# Designing a minibinder for a strand of a QdtA cupin domain

A tryptophan sits midway along the target strand at the heart of this site, among valines, a phenylalanine and a methionine, with positively charged residues at one end. The target is a sugar 3,4-ketoisomerase QdtA cupin domain-containing protein from Cytophagales, and the binder is 66 residues long. Every structure and binding effect here is computed rather than measured.

Target sequence: MNHPEPHLLSFKQINNVEGVLISTQDEKGLPFTAKRVFWVMNTTPNSERGGHAHHTTQELMTVLRGTVRIDTETAQGTESFLLDAPTMGLYIPPYCWIKVFPTPDAILCCMASTVYDEADYLRDYPAFKHVIHQQATSK

Starting binder: NPGDSYIILDLQWEFMEDGSIKAELTGKASDDLEEEAKEIMDFIAEELRASFGNIDLKTSLIVEPN

Here is the predicted structure of the unmutated complex.
Amino acid sequence: MNHPEPHLLSFKQINNVEGVLISTQDEKGLPFTAKRVFWVMNTTPNSERGGHAHHTTQELMTVLRGTVRIDTETAQGTESFLLDAPTMGLYIPPYCWIKVFPTPDAILCCMASTVYDEADYLRDYPAFKHVIHQQATSK
Amino acid sequence: NPGDSYIILDLQWEFMEDGSIKAELTGKASDDLEEEAKEIMDFIAEELRASFGNIDLKTSLIVEPN
Repeated sequence: MNHPEPHLLSFKQINNVEGVLISTQDEKGLPFTAKRVFWVMNTTPNSERGGHAHHTTQELMTVLRGTVRIDTETAQGTESFLLDAPTMGLYIPPYCWIKVFPTPDAILCCMASTVYDEADYLRDYPAFKHVIHQQATSK
Repeated sequence: NPGDSYIILDLQWEFMEDGSIKAELTGKASDDLEEEAKEIMDFIAEELRASFGNIDLKTSLIVEPN
């Protein structure tokens, strides 16, 4: 099945005297059923995270606090996204190479469509480029 | 990376055919943040076990030198 390119999603925010609730459920919802959530926090300034793609896993990245820049690459090209509010999420399809640059105060939250499986990771950039080149020339 | 500080928490789950939940909470932290990671993980585990009577939750923490 073809997946959409990386793109931003917006989530509903509800404010009241008890606090702020942000929900993935009410608008369009997540574009996949989540099987895993992970958080990355308290990172060294200017550290790069990511440096991989997935064969099958879809992800939705959001920032609970702070700011995160995410650089993406697919067969269609490259794009950079900025997450600076918890109502923003970045959809990441399979075969999308990411580099992630959180601010030190950032709390990155990522929902994933599969459980953790190291075999699903593409961590070798030349191998990734080979795969997406085949996709671009295959028809 | 040596010298880097971080906490990474990872929760994954599966709904079993009998209606139970099998879940795994895994932490990975630089050693300068070990105690903070433990406190966060213990809180999450306590809340999950309190909220879901049918959860089989495993926890683990990997600590790496900073």

The binder's first strand and the loop before it run alongside the target, with backbone hydrogen bonds to target K35, V37, W39, M41, N42 and T44. Binder D10 forms a salt bridge with target R36, and binder E36 reaches from a helix to hydrogen-bond with target N42. Each variant is compared with the working design, meaning the best so far.

## Variant 1: positions 9 and 10

Benchmarked against the starting binder, L to F at position 9 with D to A at position 10 ranks about equally for predicted binding. F9 keeps the leucine's backbone bond to target W39 and its packing against W39 and M41. A10 still touches target F38 but gives up R36, and binder Y6 loses contact with target R49. The salt bridge may be dispensable, though the phenylalanine could be masking a cost. Neither substitution is kept.

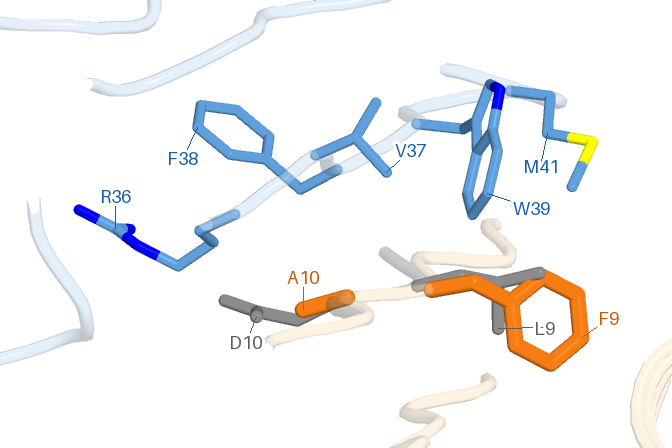
L to F at position 9 and D to A at position 10 near target R36, F38, W39 and M41, with old side chains gray, new ones orange and target residues blue. These views use one predicted model apiece and draw its polar contacts as dashes; only those that persist from model to model count as bonds in the text.

## Variant 2: positions 10 and 11

With D to P at position 10 and L to Y at position 11, the prediction is a much worse binder. No reliable bound arrangement emerges to compare with the old contacts at target R36, V37 and F38. Proline lacks an amide hydrogen and tends to distort strands, while tyrosine may crowd V37, so either could be responsible. Both are dropped.

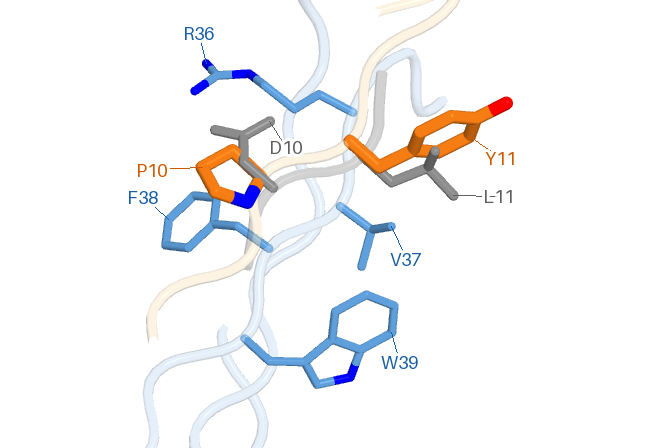
D to P at position 10 and L to Y at position 11, with target R36, V37, F38 and W39.

## Variant 3: position 42

The computed effect of D to E at position 42 is neutral. Neither residue makes steady contact with the target from this spot on the binder's helix, and the charge is unchanged. D42 stays.

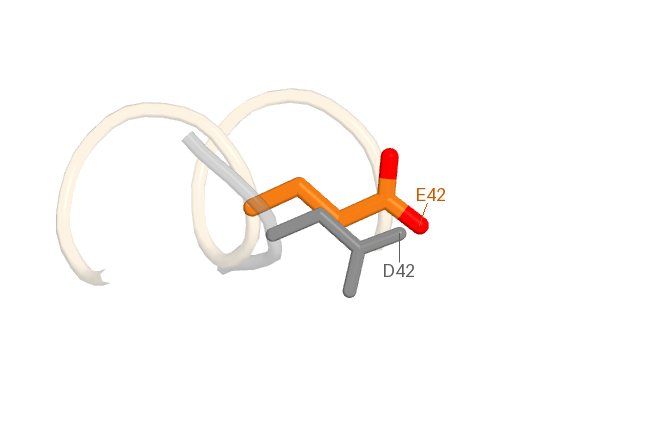
D to E at position 42, with no target residue close enough to draw.

## Variant 4: position 9

Introduced into this binder, L to I at position 9 is a predicted improvement. I9 retains the backbone bond and packing with target W39 but no longer packs against M41, and binder Y6 loses its contact with target R49. Contacts alone do not explain the gain. Isoleucine branches at its beta carbon and favors strand geometry, which may steady the pairing. I9 enters the working design.

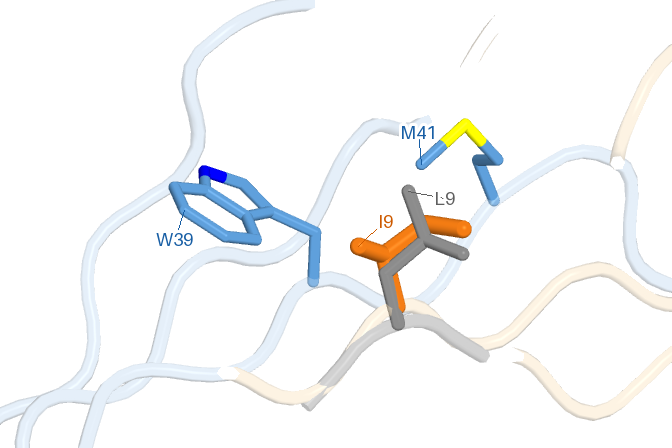
L to I at position 9, beside target W39 and M41.

## Variant 5: position 33

Applied to the working design, L to Q at position 33 strongly favors binding in the model. The leucine in this binder loop only grazes target N42, whereas glutamine hydrogen-bonds to it, and binder I7 now packs against N42 too. An amide can both donate and accept hydrogen bonds, which plausibly makes it a better partner for asparagine than a hydrocarbon is. Q33 is carried forward.

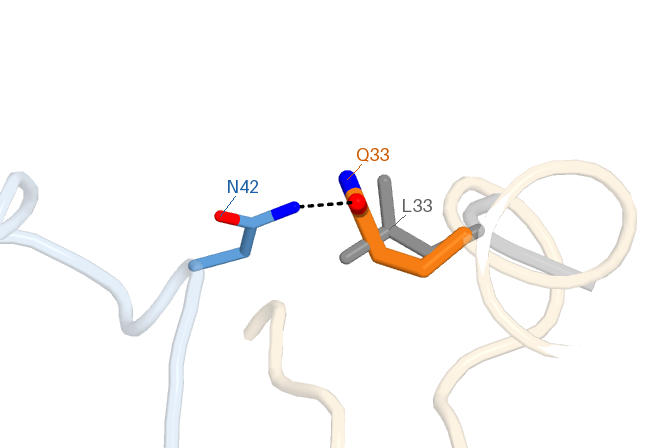
L to Q at position 33, beside target N42.

## Variant 6: position 6

Changing Y to W at position 6 leaves a binder that is predicted to be weaker. Both residues make the same backbone hydrogen bond to target N42, so the contacts offer no clear reason. The larger ring may fit this loop less comfortably. Y6 stays.

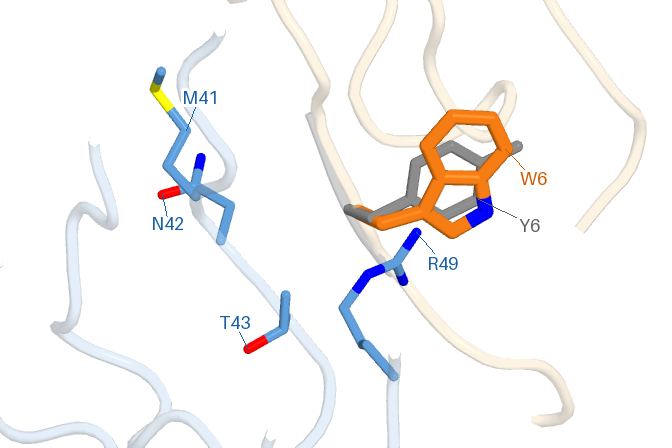
Y to W at position 6, with target M41, N42, T43 and R49.

## Variant 7: position 10

Set against the working design, D to S at position 10 ranks about level for predicted binding. Serine loses the salt bridge to target R36 and only brushes R36, V37 and F38, while binder L11 stops packing against V37. Together with variant 1, this suggests that the salt bridge contributes little, perhaps because water competes for both charges. D10 remains.

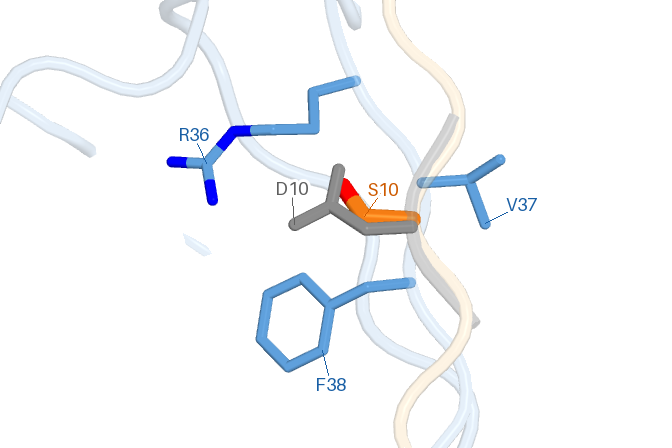
D to S at position 10, with target R36, V37 and F38.

## Variant 8: position 36

For E to K at position 36, the model points to a far worse binder. The glutamate hydrogen-bonds to target N42, while the lysine hardly reaches it. A carboxylate can accept a hydrogen bond from the asparagine's amide and lysine cannot, which likely matters, although the charge reversal may also disturb the binder itself. E36 is retained.

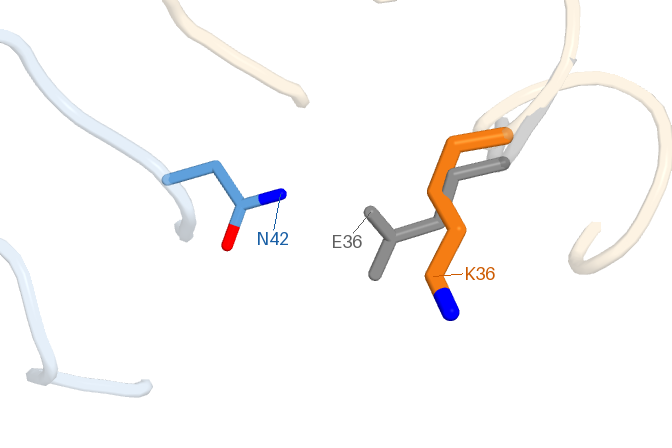
E to K at binder position 36, beside target N42.

## Variant 9: positions 9 and 33

The predicted effect of I to M at position 9 with Q to L at position 33 is strongly unfavorable. M9 preserves the backbone bond and packing with target W39, but L33 loses the hydrogen bond to target N42. This reverses the large gain of variant 5, making position 33 the likelier cause, though methionine also gives up beta branching. Neither is adopted.

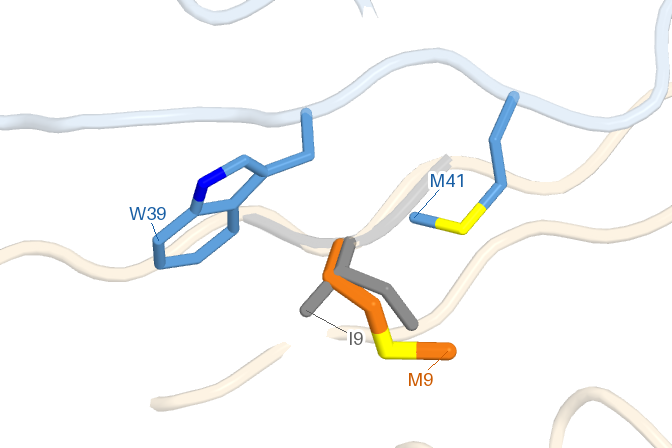
I to M at position 9, beside target W39 and M41.

## Variant 10: positions 9 and 11

Introduced together, I to A at position 9 and L to A at position 11 are a computed setback for binding. Both backbone bonds survive, and A9 still touches target W39, but A11 no longer packs against target V37. Alanine buries less nonpolar surface and favors strands less, so either position could contribute. I9 and L11 stay.

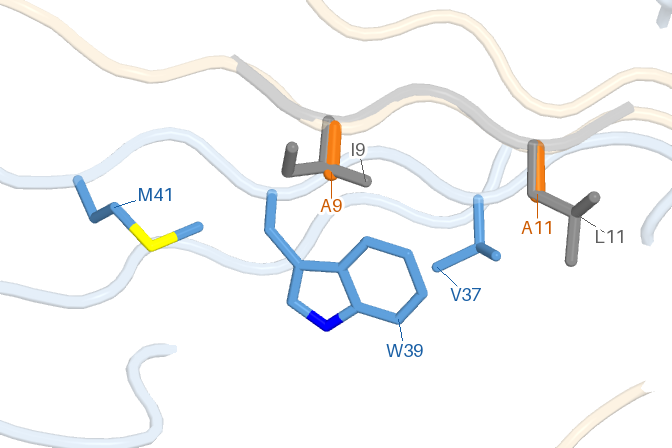
I to A at position 9 and L to A at position 11, with target V37, W39 and M41.

## Variant 11: position 11

On its own, L to E at position 11 is predicted to disfavor binding heavily. The backbone bond to target V37 persists, but the side-chain packing disappears. That packing also lapses in variant 7 without a net penalty, so the larger problem is probably placing a charge against a nonpolar surface. The working design keeps L11.

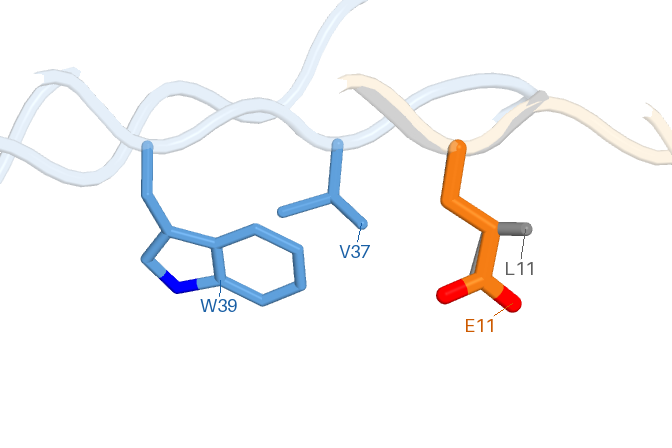
L to E at position 11, beside target V37 and W39.

## Variant 12: positions 41 and 61

Combining M to K at position 41 with L to M at position 61 gives a stronger binder in the prediction. Neither position, on the binder's helix and third strand respectively, steadily contacts the target before or after. Elsewhere, binder K28 comes near the like-charged target R36, and binder Y6 loses its backbone bond to target N42, neither of which explains a gain. An effect on the binder's own fold is possible. Both substitutions are kept, with no way to divide the credit.

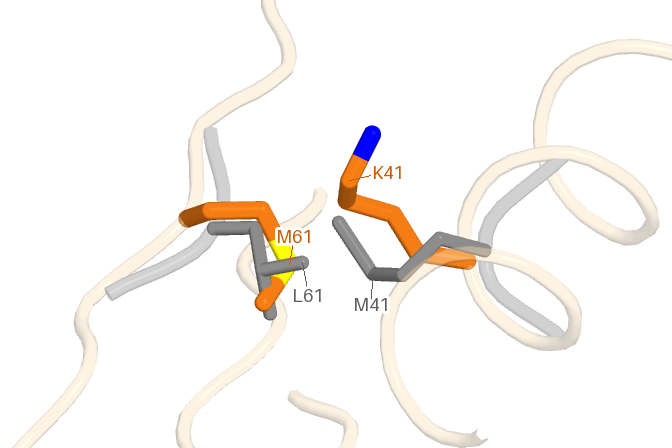
M to K at position 41 and L to M at position 61, with no target residue close enough to draw.

## Variant 13: position 65

Compared with the working design, P to D at position 65 ranks much the same for modelled binding. This loop position near the binder's C terminus has no lasting target contact with either side chain. P65 stays.

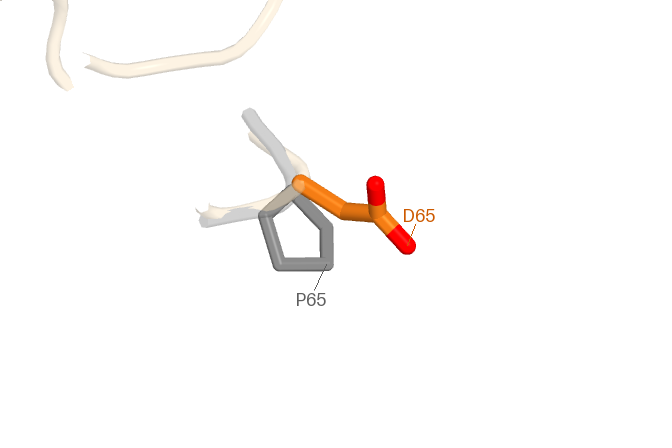
P to D at position 65, with no target residue close enough to draw.

## Variant 14: positions 7 and 12

With I to T at position 7 and Q to S at position 12, expect a much worse binder. In the working design, I7 makes a backbone bond to target M41 and packs against M41 and N42, while Q12 packs against target R36 and V115 and hydrogen-bonds to the Y116 backbone. The variant yields no trustworthy bound structure. Smaller side chains may loosen both ends of the strand, but their effects cannot be separated. Both are discarded.

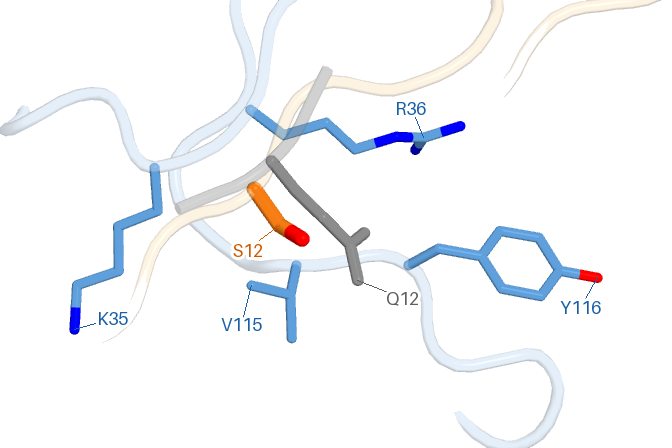
Q to S at position 12, with the variant laid onto the earlier design's pose beside target K35, R36, V115 and Y116.

## Variant 15: position 4

The modelled effect of D to N at position 4 is neutral for binding. Both side chains merely skim target T44 from the binder's opening loop, so the charge here seems to matter little. D4 remains.

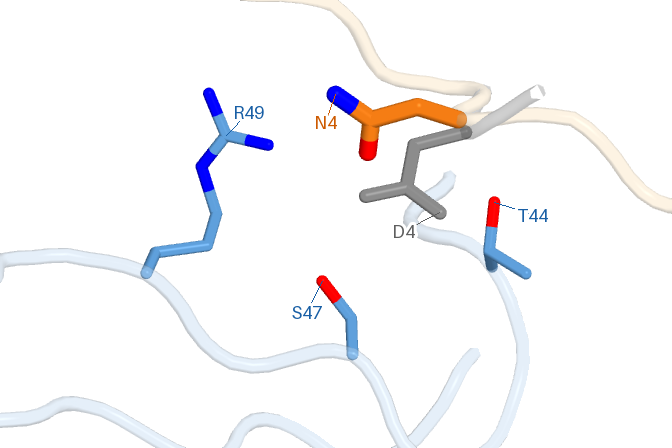
D to N at position 4, with target T44, S47 and R49.

## Variant 16: positions 6 and 11

Made together, Y to L at position 6 and L to F at position 11 are a large predicted setback. Y6 packs against target R49 in the current working design, and L6 does too, adding a backbone bond to target N42. F11 keeps the backbone bond and packing with target V37, and binder K28 is no longer close to target R36. These contacts do not account for the drop, though a poorer shape match at either position might. Neither is kept.

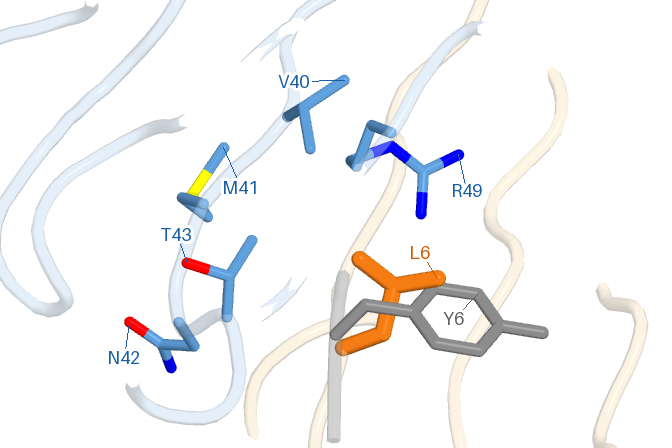
Y to L at position 6, with target V40, M41, N42, T43 and R49.

## Variant 17: position 8

Applied to the working design, I to M at position 8 is predicted to be binding-neutral. Methionine keeps the packing against target V40 and also reaches F38, while binder K28 loses its proximity to target R36. The extra contact may be offset by a more flexible side chain. I8 stays.

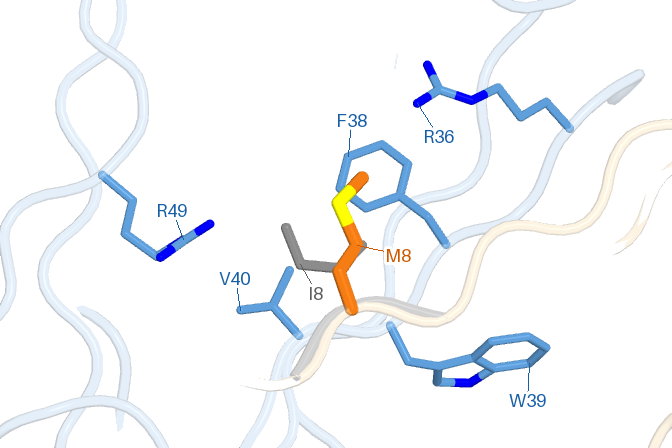
I to M at position 8, with target R36, F38, W39, V40 and R49.

## The final design

The overall best is variant 12, which has a confidently modelled interface and far better predicted binding than the start. It carries L to I at position 9, L to Q at position 33, M to K at position 41 and L to M at position 61.

Final binder: NPGDSYIIIDLQWEFMEDGSIKAELTGKASDDQEEEAKEIKDFIAEELRASFGNIDLKTSMIVEPN

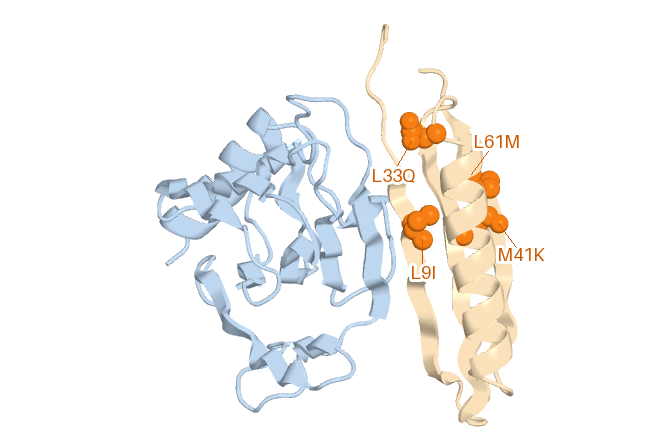
The whole final complex, with the target pale blue, the binder pale orange and side chains that differ from the start shown as orange spheres.

## What this target wants

The predictions favor a binder strand paired with target K35 through M41, presenting nonpolar side chains: I7 against target M41, isoleucine or methionine at position 8 against V40, isoleucine at position 9 against W39, and leucine at position 11 against V37. Binder Q12 and W13 cover the end near target R36, although neither is tested alone. Target N42 appears to want hydrogen-bonding partners, supplied by binder Q33 and E36, and tyrosine is preferred to tryptophan at position 6.

Binder positions 4, 42 and 65 tolerate the substitutions tried, and position 10 can forgo its salt bridge. The predictions argue against glutamate at position 11, lysine at position 36 and leucine at position 33. On the weaker evidence of paired substitutions, they also discourage proline within the strand, an aromatic ring at position 11, and shrinking positions 7 and 12 or 9 and 11 together.